Residue swaps in a nanobody against a KTSC domain-containing protein

The target is a KTSC domain-containing protein, and the sequence used here may be just one domain of it. The binder is a nanobody of 124 residues. Both chains are numbered sequentially from their first residue, so the nanobody numbers follow no antibody scheme.

Target sequence: MGTVLTVTFCKYNTSTRYLKIFYNNGLAELYHPVPEFIYNNLLRSHDKAAFVQKYLEYDLHFNKVSLRP

Starting nanobody: QVQLQESGGGLVQTGGSLRLSCKASGRTSNIPFTAWSRQAPGKQREFVASISWSGSRTYYSGSVKGRFTVSRDNAKETVYLQMNDLKPEDSAVYYCAAFVLEYIGGYRDVDEYWGRGTQVTVSS

The two are predicted to dock like this:
């Protein structure tokens, strides 16, 4: 059992639609090309880590690039 | 470093077609995807389409889906944007962008490279 994974902040670029997600464990992920309405829904969610897993990874399958070793 | 050169822009009538090219040169390894964006006067630059390195995954903005097709030829290090059924609202400078994976100080990050753009003008 580890620390609950939470999003500490995110950065979004509307012109390229890439979305960087930063987690409390120091990891970061980039998703592309996330439409702006999906980013807005992420901002409104109460559990952003769960949102990322369900909608960015499982349901919509955006390209993911890990930004930390 | 990666250099990007767009070409294929011009003047076309409503309903016409154009094919844009984006040729990459320099250190072109580790480019997981390439994107097209466009900017009309007085507007923010907006996403148009993107394609993965393998060509197997493509994405389109809602405004161009069904009319534009992105493709690539890795042997020529070139990405194409086929634009069909063009409308006056498609008029813009079209830019290509490459996202390059780099290792900096022992961690991995993404550098973003842009071309100079090519003008597309659609007349009524």
């Amino acid at each position: 059992m580890g620390t609950v994974l939470t999003v500490t902040f995110c950065k979004y670029n509307t012109s390229t639609r890439y979305l960087k997600i930063f987690y409390n464990n120091g990891l970061a992920e980039l998703y592309h090309p996330v439409p702006e309405f999906i980013y807005n829904n992420l901002l409104r969610s109460h559990d952003k880590a769960a949102f990322v897993q369900k909608y960015l990874e499982y349901d919509l399958h955006f390209n993911k690039v890990s930004l930390r070793p | 470093q990666v250099q990007l050169q767009e070409s294929g822009g011009g003047l076309v009538q409503t309903g016409g077609s154009l094919r844009l090219s984006c040729k990459a040169s320099g250190r072109t390894s580790n480019i997981p995807f390439t994107a097209w964006s466009r900017q009309a006067p007085g507007k923010q630059r907006e996403f148009v389409a993107s394609i993965s390195w393998s060509g197997s995954r493509t994405y389109y903005s809602g405004s161009v889906k069904g009319r534009f097709t992105v493709s690539r030829d890795n042997a020529k290090e070139t990405v194409y944007l086929q634009m069909n059924d063009l409308k006056p609202e498609d008029s813009a400078v079209y830019y290509c962008a490459a996202f390059v994976l780099e290792y900096i100080g022992g961690y991995r990050d993404v550098d973003e490279y842009w071309g100079r753009g090519t003008q597309v003008t659609v007349s009524s």

The starting design has a short first loop (CDR1) containing Pro32 and Phe33, a second loop (CDR2) that begins around Ser50, and a long third loop (CDR3) that mixes aromatic, glycine and charged residues. How it sits on the target was unclear: the model did not settle on one placement, so no contact of the starting design can be relied on. Everything below about structure or binding is a plausible estimate from a structure prediction model, and nothing was measured in a lab. Each mutant was compared with the parent sequence, meaning the best design up to that point.

The first mutant had tyrosine in place of Gly106, in the middle of the binder's CDR3. With the placement unsettled, the glycine had no dependable contact to lose. Computed binding stayed about level, and the parent sequence was kept. The tyrosine had no reliable contact either. A large aromatic side chain can only help if it has a surface to rest on, and none could be identified here.

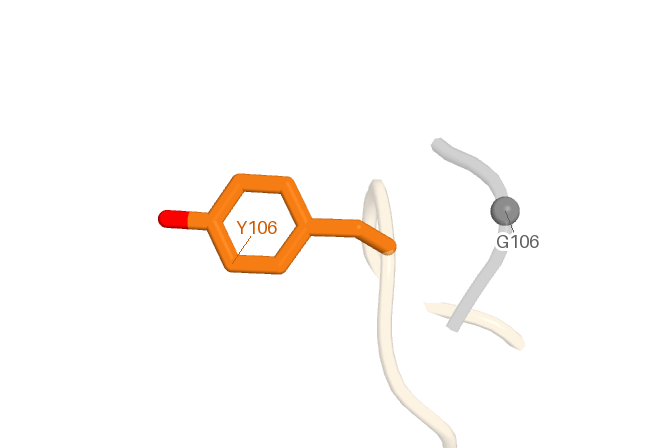
Close-up of tyrosine in place of Gly106, old side chain gray and new one orange, with the old binder laid onto the new pose and no target residue (blue elsewhere) close enough to be drawn. Only one of the repeated predictions is pictured each time, with dashes for its possible hydrogen bonds; only those that persist from model to model count as bonds in the text.

Next came proline in place of Ser50, at the start of the binder's CDR2. The serine's surroundings were equally uncertain. This mutant came out behind in the prediction, so the swap was dropped. The model gave no trustworthy position for the proline. Proline stiffens the backbone and cannot offer a polar side chain, and either could have hurt.

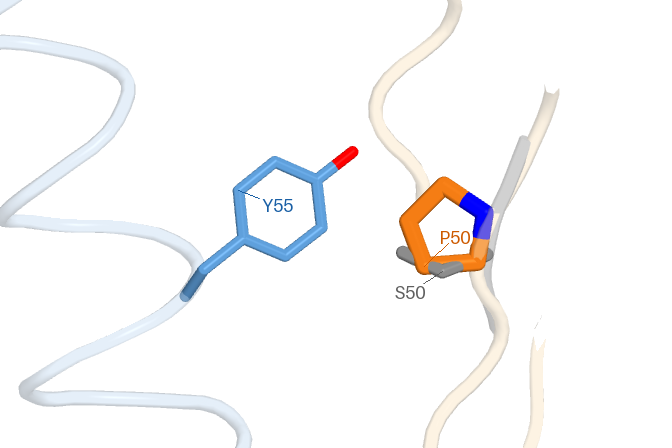
Close-up of proline in place of Ser50, with the old binder laid onto the new pose and the target's Tyr55 drawn.

Isoleucine in place of Tyr107 followed, in the binder's CDR3. The tyrosine had no firmly placed partner on the target. The modelled interface was essentially unchanged, and the parent sequence stayed as it was. Isoleucine's contacts were no clearer, so nothing in the structure explains the tie.

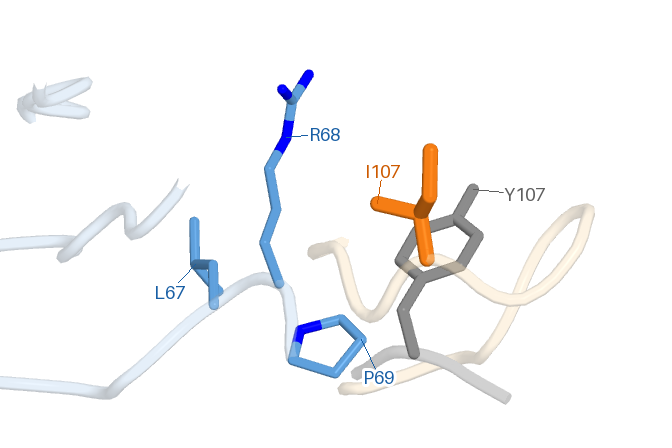
Close-up of isoleucine in place of Tyr107, with the target's Leu67, Arg68 and Pro69 drawn.

The next mutant carried proline in place of Phe33, in the binder's CDR1, where the phenylalanine's role could not yet be read. It was a poorer predicted binder and was not carried forward. No settled placement emerged for the proline. The swap removed an aromatic ring, which may be what cost it, though a stiffer loop is just as possible.

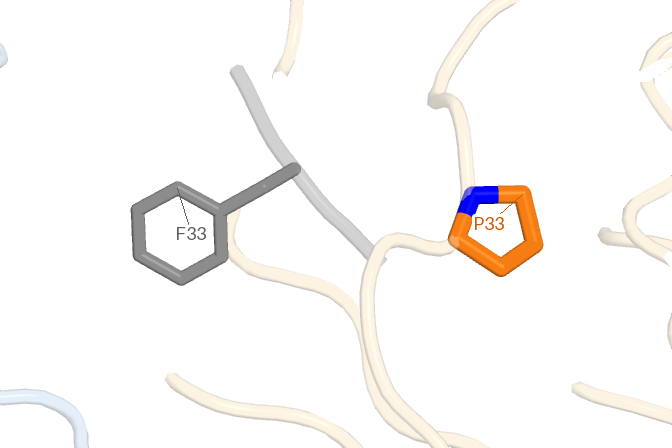
Close-up of proline in place of Phe33, with the old binder laid onto the new pose and no target residue close enough to be drawn.

Methionine in place of Leu101 was a gentle swap in the binder's CDR3, one flexible hydrophobic side chain for another. Leu101 had no dependable contact. Computed binding held steady, and the parent sequence remained. Methionine gained no clear contact, and a tie is unsurprising when the two side chains are so alike in size and polarity.

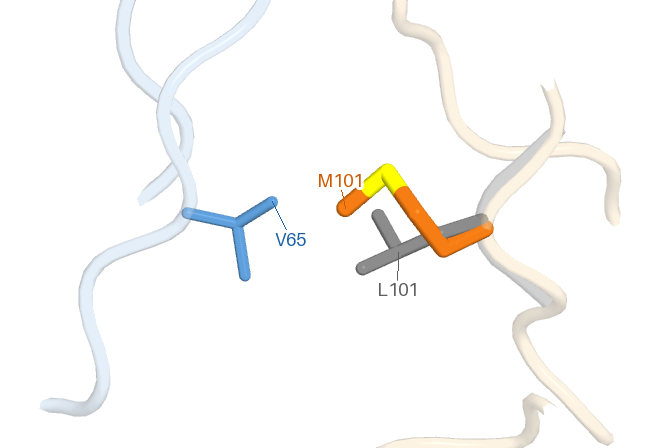
Close-up of methionine in place of Leu101, with the target's Val65 drawn.

Position 50 came up again, this time with leucine in place of Ser50. The parent was still the starting design, so the serine's contacts were still unknown. The swap was predicted to weaken binding and was discarded. Leucine, too, was left without a reliable placement. It is greasy where serine is polar, which hints that this spot does not reward a hydrophobic side chain.

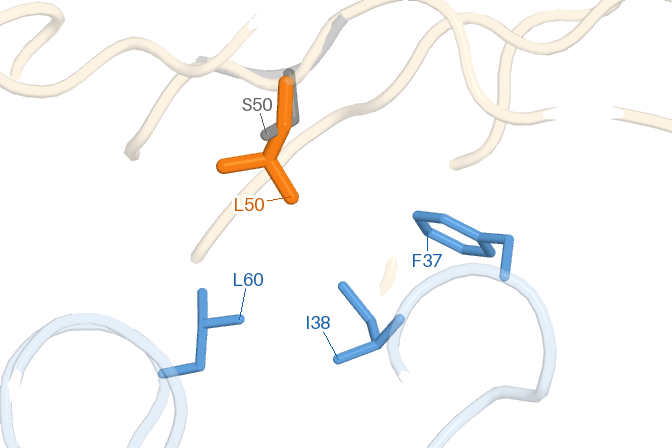
Close-up of leucine in place of Ser50, with the old binder laid onto the new pose and the target's Phe37, Ile38 and Leu60 drawn.

Then glutamate in place of Ser50, with the same uncertain starting point. Computed binding went up, and this mutant became the parent sequence. Now contacts could be read: Glu50 hydrogen-bonded to the target's His32 and lay against its Pro33. An acidic group is a natural partner for a histidine, and neither proline nor leucine can supply one, which probably accounts for the difference.

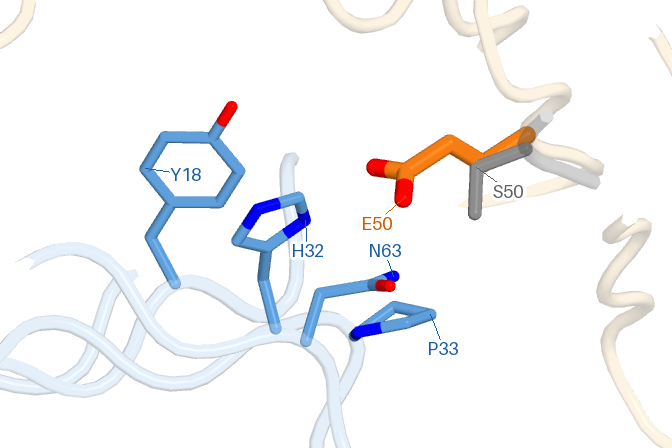
Close-up of glutamate in place of Ser50, with the target's Tyr18, His32, Pro33 and Asn63 drawn.

Glutamate was next placed at another position, in place of Phe33. In the new parent sequence, this CDR1 phenylalanine rested against the target's His32 and Asn63. The modelled interface deteriorated badly, and the swap was rejected. Glu33 had no dependable contact. Exchanging a broad hydrophobic ring for a charged chain likely gave up the packing without a replacement.

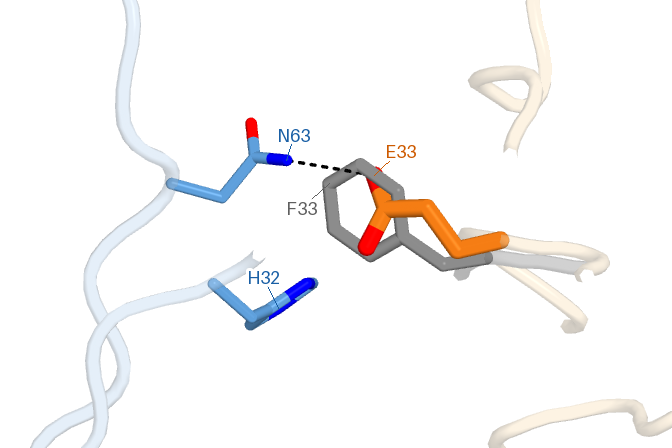
Close-up of glutamate in place of Phe33, with the target's His32 and Asn63 drawn.

The next mutant had arginine in place of Tyr107. The tyrosine lay against the target's Pro69, near the end of the target chain. The mutant came out ahead in the prediction and became the parent sequence. Arg107 kept the contact with Pro69, and the binder's Phe47 gained a backbone-to-backbone hydrogen bond with the target's Thr14. The arginine made no new contact of its own, so the reason for the gain is not evident.

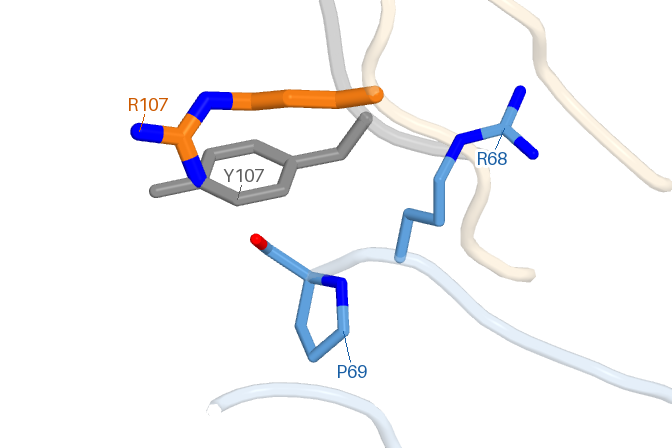
Close-up of arginine in place of Tyr107, with the target's Arg68 and Pro69 drawn.

Lysine in place of Phe99 changed the first residues of the binder's CDR3, where the phenylalanine sat against the target's Tyr18. Computed binding fell sharply, and the parent sequence was retained. Lys99 had no reliable contact. A flexible, positively charged chain is a poor stand-in for a ring resting on another ring, which is the likely cause.

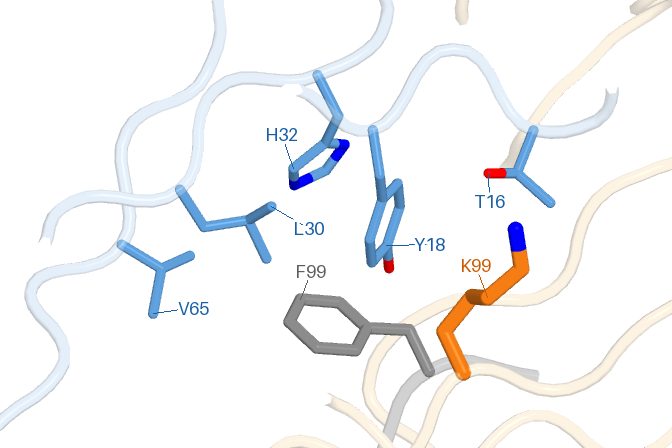
Close-up of lysine in place of Phe99, with the target's Thr16, Tyr18, Leu30, His32 and Val65 drawn.

Arginine in place of Val110 was another CDR3 swap. The valine nestled against the target's Leu30. This was a poorer predicted binder and went no further. The whole pose shifted, and Arg110 held no lasting contact. The binder's Asp111 and Glu112 formed salt bridges with the target's Lys20, but Phe33 lost Asn63, Phe47 lost its backbone bond with Thr14, and Arg107 lost Pro69. A long charged side chain probably did not suit a spot facing a leucine.

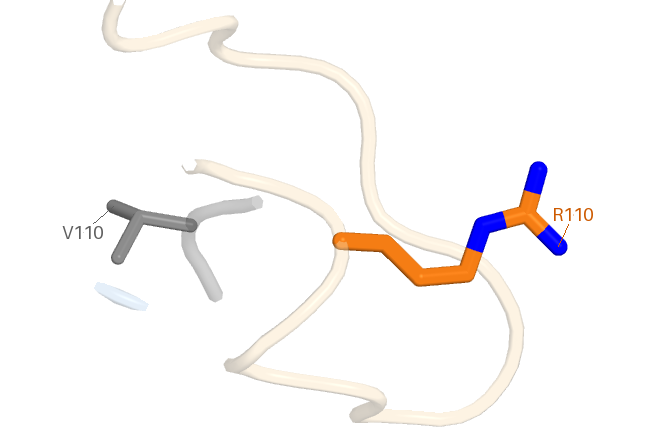
Close-up of arginine in place of Val110, with the old binder laid onto the new pose and no target residue close enough to be drawn.

Leucine in place of Phe99 revisited the contact with the target's Tyr18, this time keeping the side chain hydrophobic. Binding was predicted to weaken, and the swap was not kept. Leu99 had no dependable contact. Since leucine is greasy but smaller and not aromatic, hydrophobicity alone seems not to be enough here.

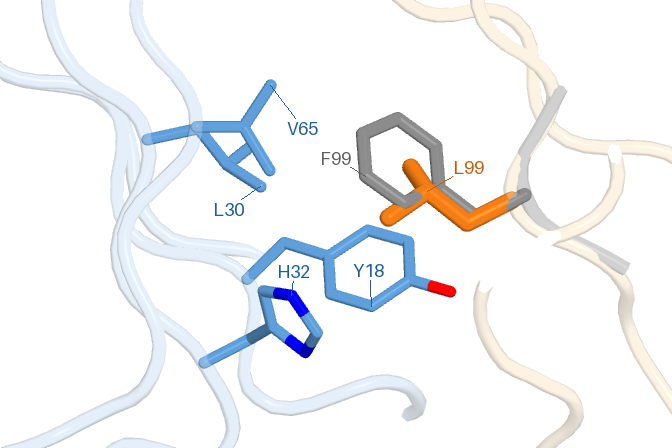
Close-up of leucine in place of Phe99, with the target's Tyr18, Leu30, His32 and Val65 drawn.

The next mutant had tyrosine in place of Glu112, late in the binder's CDR3. The glutamate only grazed the target's Asn13 and Thr16. The mutant fell behind in the prediction, leaving the parent sequence in place. Tyr112 actually touched more, lying against Thr16 and Tyr18, while Phe47 lost its backbone bond with Thr14. That loss may have contributed, but the contacts do not fully explain the result.

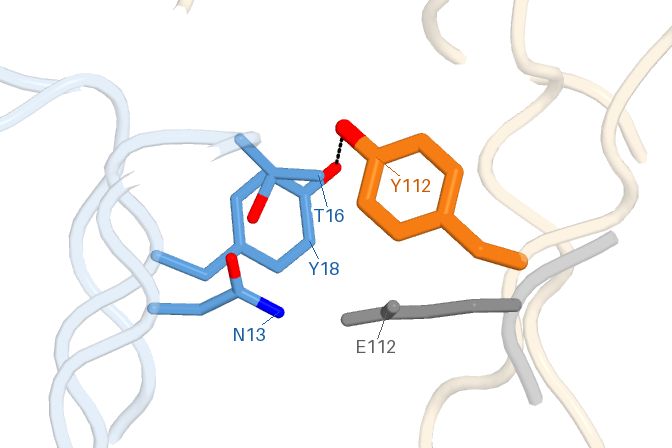
Close-up of tyrosine in place of Glu112, with the target's Asn13, Thr16 and Tyr18 drawn.

Tyrosine in place of Pro32 changed CDR1, next door to Phe33. The proline had no lasting contact with the target. The modelled interface improved greatly, and this mutant became the parent sequence. Tyr32 hydrogen-bonded to the target's His32 and lay against both His32 and Val65, although Arg107 lost its contact with Pro69. A side chain that is both aromatic and able to hydrogen-bond plausibly suits a histidine beside a hydrophobic residue.

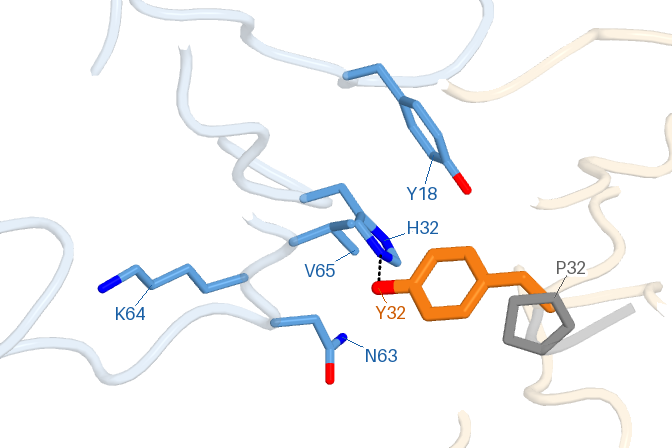
Close-up of tyrosine in place of Pro32, with the target's Tyr18, His32, Asn63, Lys64 and Val65 drawn.

Leucine in place of Phe99 was then repeated in this new parent sequence, where the phenylalanine touched the target's Thr16 and Tyr18. Computed binding dropped by a large margin, and the swap was again refused. Leu99 touched Tyr18 and His32. Arg107 regained Pro69, and Glu112 hydrogen-bonded to Thr16 and lay against Tyr18, but Tyr32 lost its hydrogen bond to His32 and Phe47 its backbone bond with Thr14. The smaller, non-aromatic side chain likely filled the space less well.

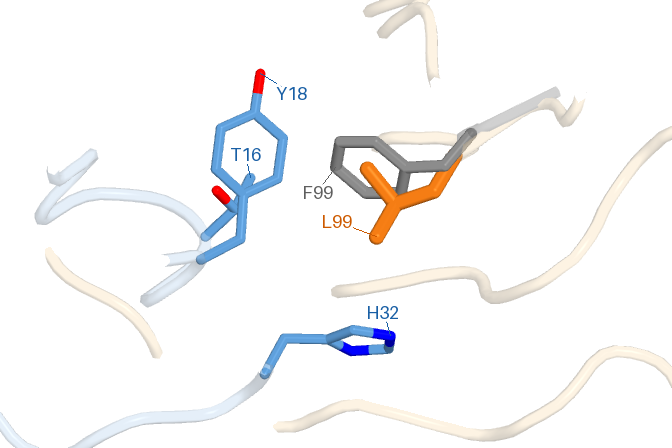
Close-up of leucine in place of Phe99 in the later parent sequence, with the target's Thr16, Tyr18 and His32 drawn.

Aspartate in place of Arg108 reversed a charge in CDR3. The arginine's side chain hydrogen-bonded to the backbone of the target's Ser66, and its own backbone paired with that of the target's Arg68. The mutant was a poorer predicted binder, so the parent sequence stood. Asp108 made only faint contact with Ser66, Leu67 and Arg68. Its shorter side chain probably could not keep the longer arginine's hold.

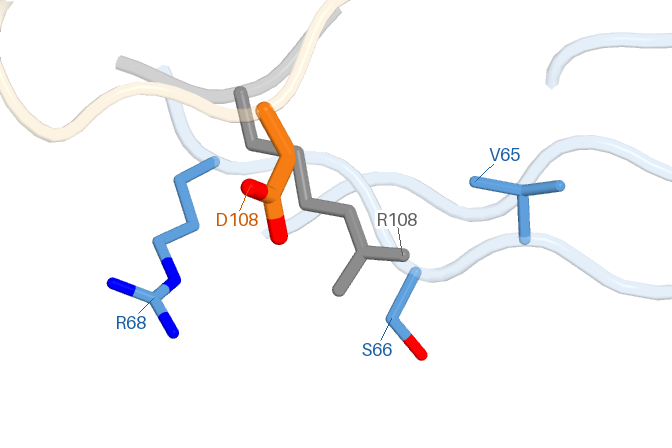
Close-up of aspartate in place of Arg108, with the target's Val65, Ser66 and Arg68 drawn.

Tyrosine in place of Phe33 amounted to adding one hydroxyl group to a ring that rested against the target's His32 and Asn63. It came out behind in the prediction and was set aside. Tyr33 still lay against His32 and now hydrogen-bonded to Asn63. The extra bond evidently did not pay its way in the model, perhaps because this spot favors a purely hydrophobic ring.

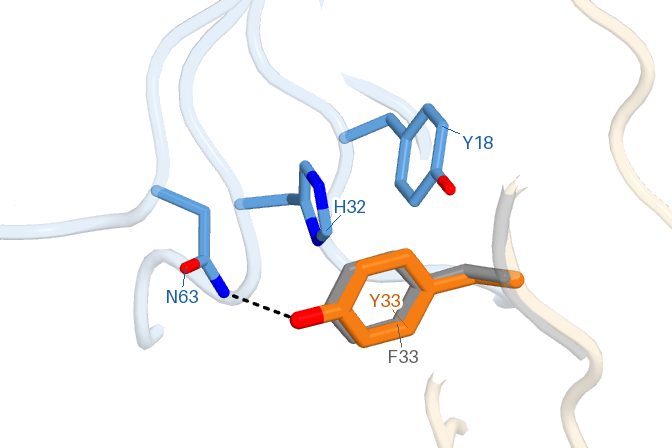
Close-up of tyrosine in place of Phe33, with the target's Tyr18, His32 and Asn63 drawn.

That completed the trials. The best design overall was the mutant that brought in Tyr32, which also carried Glu50 and Arg107. It was a far better predicted binder than the starting design, and the model placed it with confidence.

Final nanobody: QVQLQESGGGLVQTGGSLRLSCKASGRTSNIYFTAWSRQAPGKQREFVAEISWSGSRTYYSGSVKGRFTVSRDNAKETVYLQMNDLKPEDSAVYYCAAFVLEYIGGRRDVDEYWGRGTQVTVSS

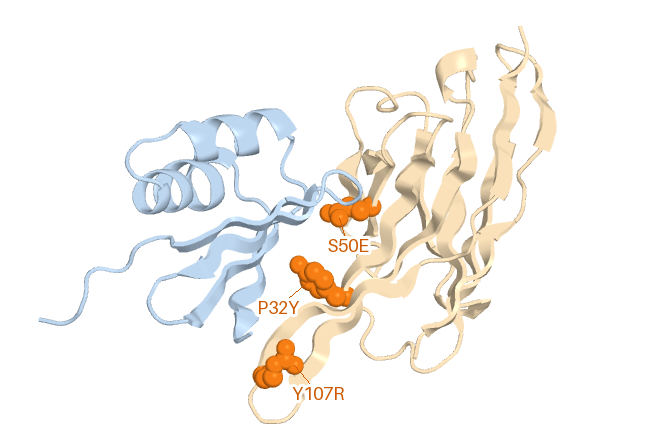
The whole final complex, with the target pale blue, the binder pale orange, and the side chains that differ from the start shown as orange spheres.

So what does this target want from a binder? The predictions favor a cluster around the target's His32, Pro33 and Asn63. There, position 33 of the binder calls for a plain phenylalanine, since proline, glutamate and tyrosine all did worse. Position 32 favors tyrosine over proline, and position 50 favors glutamate over serine, proline or leucine. Near the target's Thr16 and Tyr18, position 99 needs an aromatic ring: lysine and leucine both lost ground.

Along the target's last strand, Arg108 is worth keeping for its hold on Ser66 and Arg68. Val110, facing Leu30, should not become arginine. Arginine at 107 was favored over tyrosine, though for no visible reason, and its contact with Pro69 seems dispensable. Tyrosine at 112 is best avoided, even though it adds contacts. Positions 101 and 106 looked tolerant of the single swap each received.

Other modelled contacts were never tested by a swap, including the salt bridge from the binder's Asp109 to the target's Lys20, the hydrogen bonds from Arg57 and Tyr59 to Asn63, and Phe47's backbone pairing with Thr14 and Ser15. Leaving them alone is the cautious choice. The broader lesson is to match each side chain to its neighbor, because more contacts did not always mean stronger predicted binding.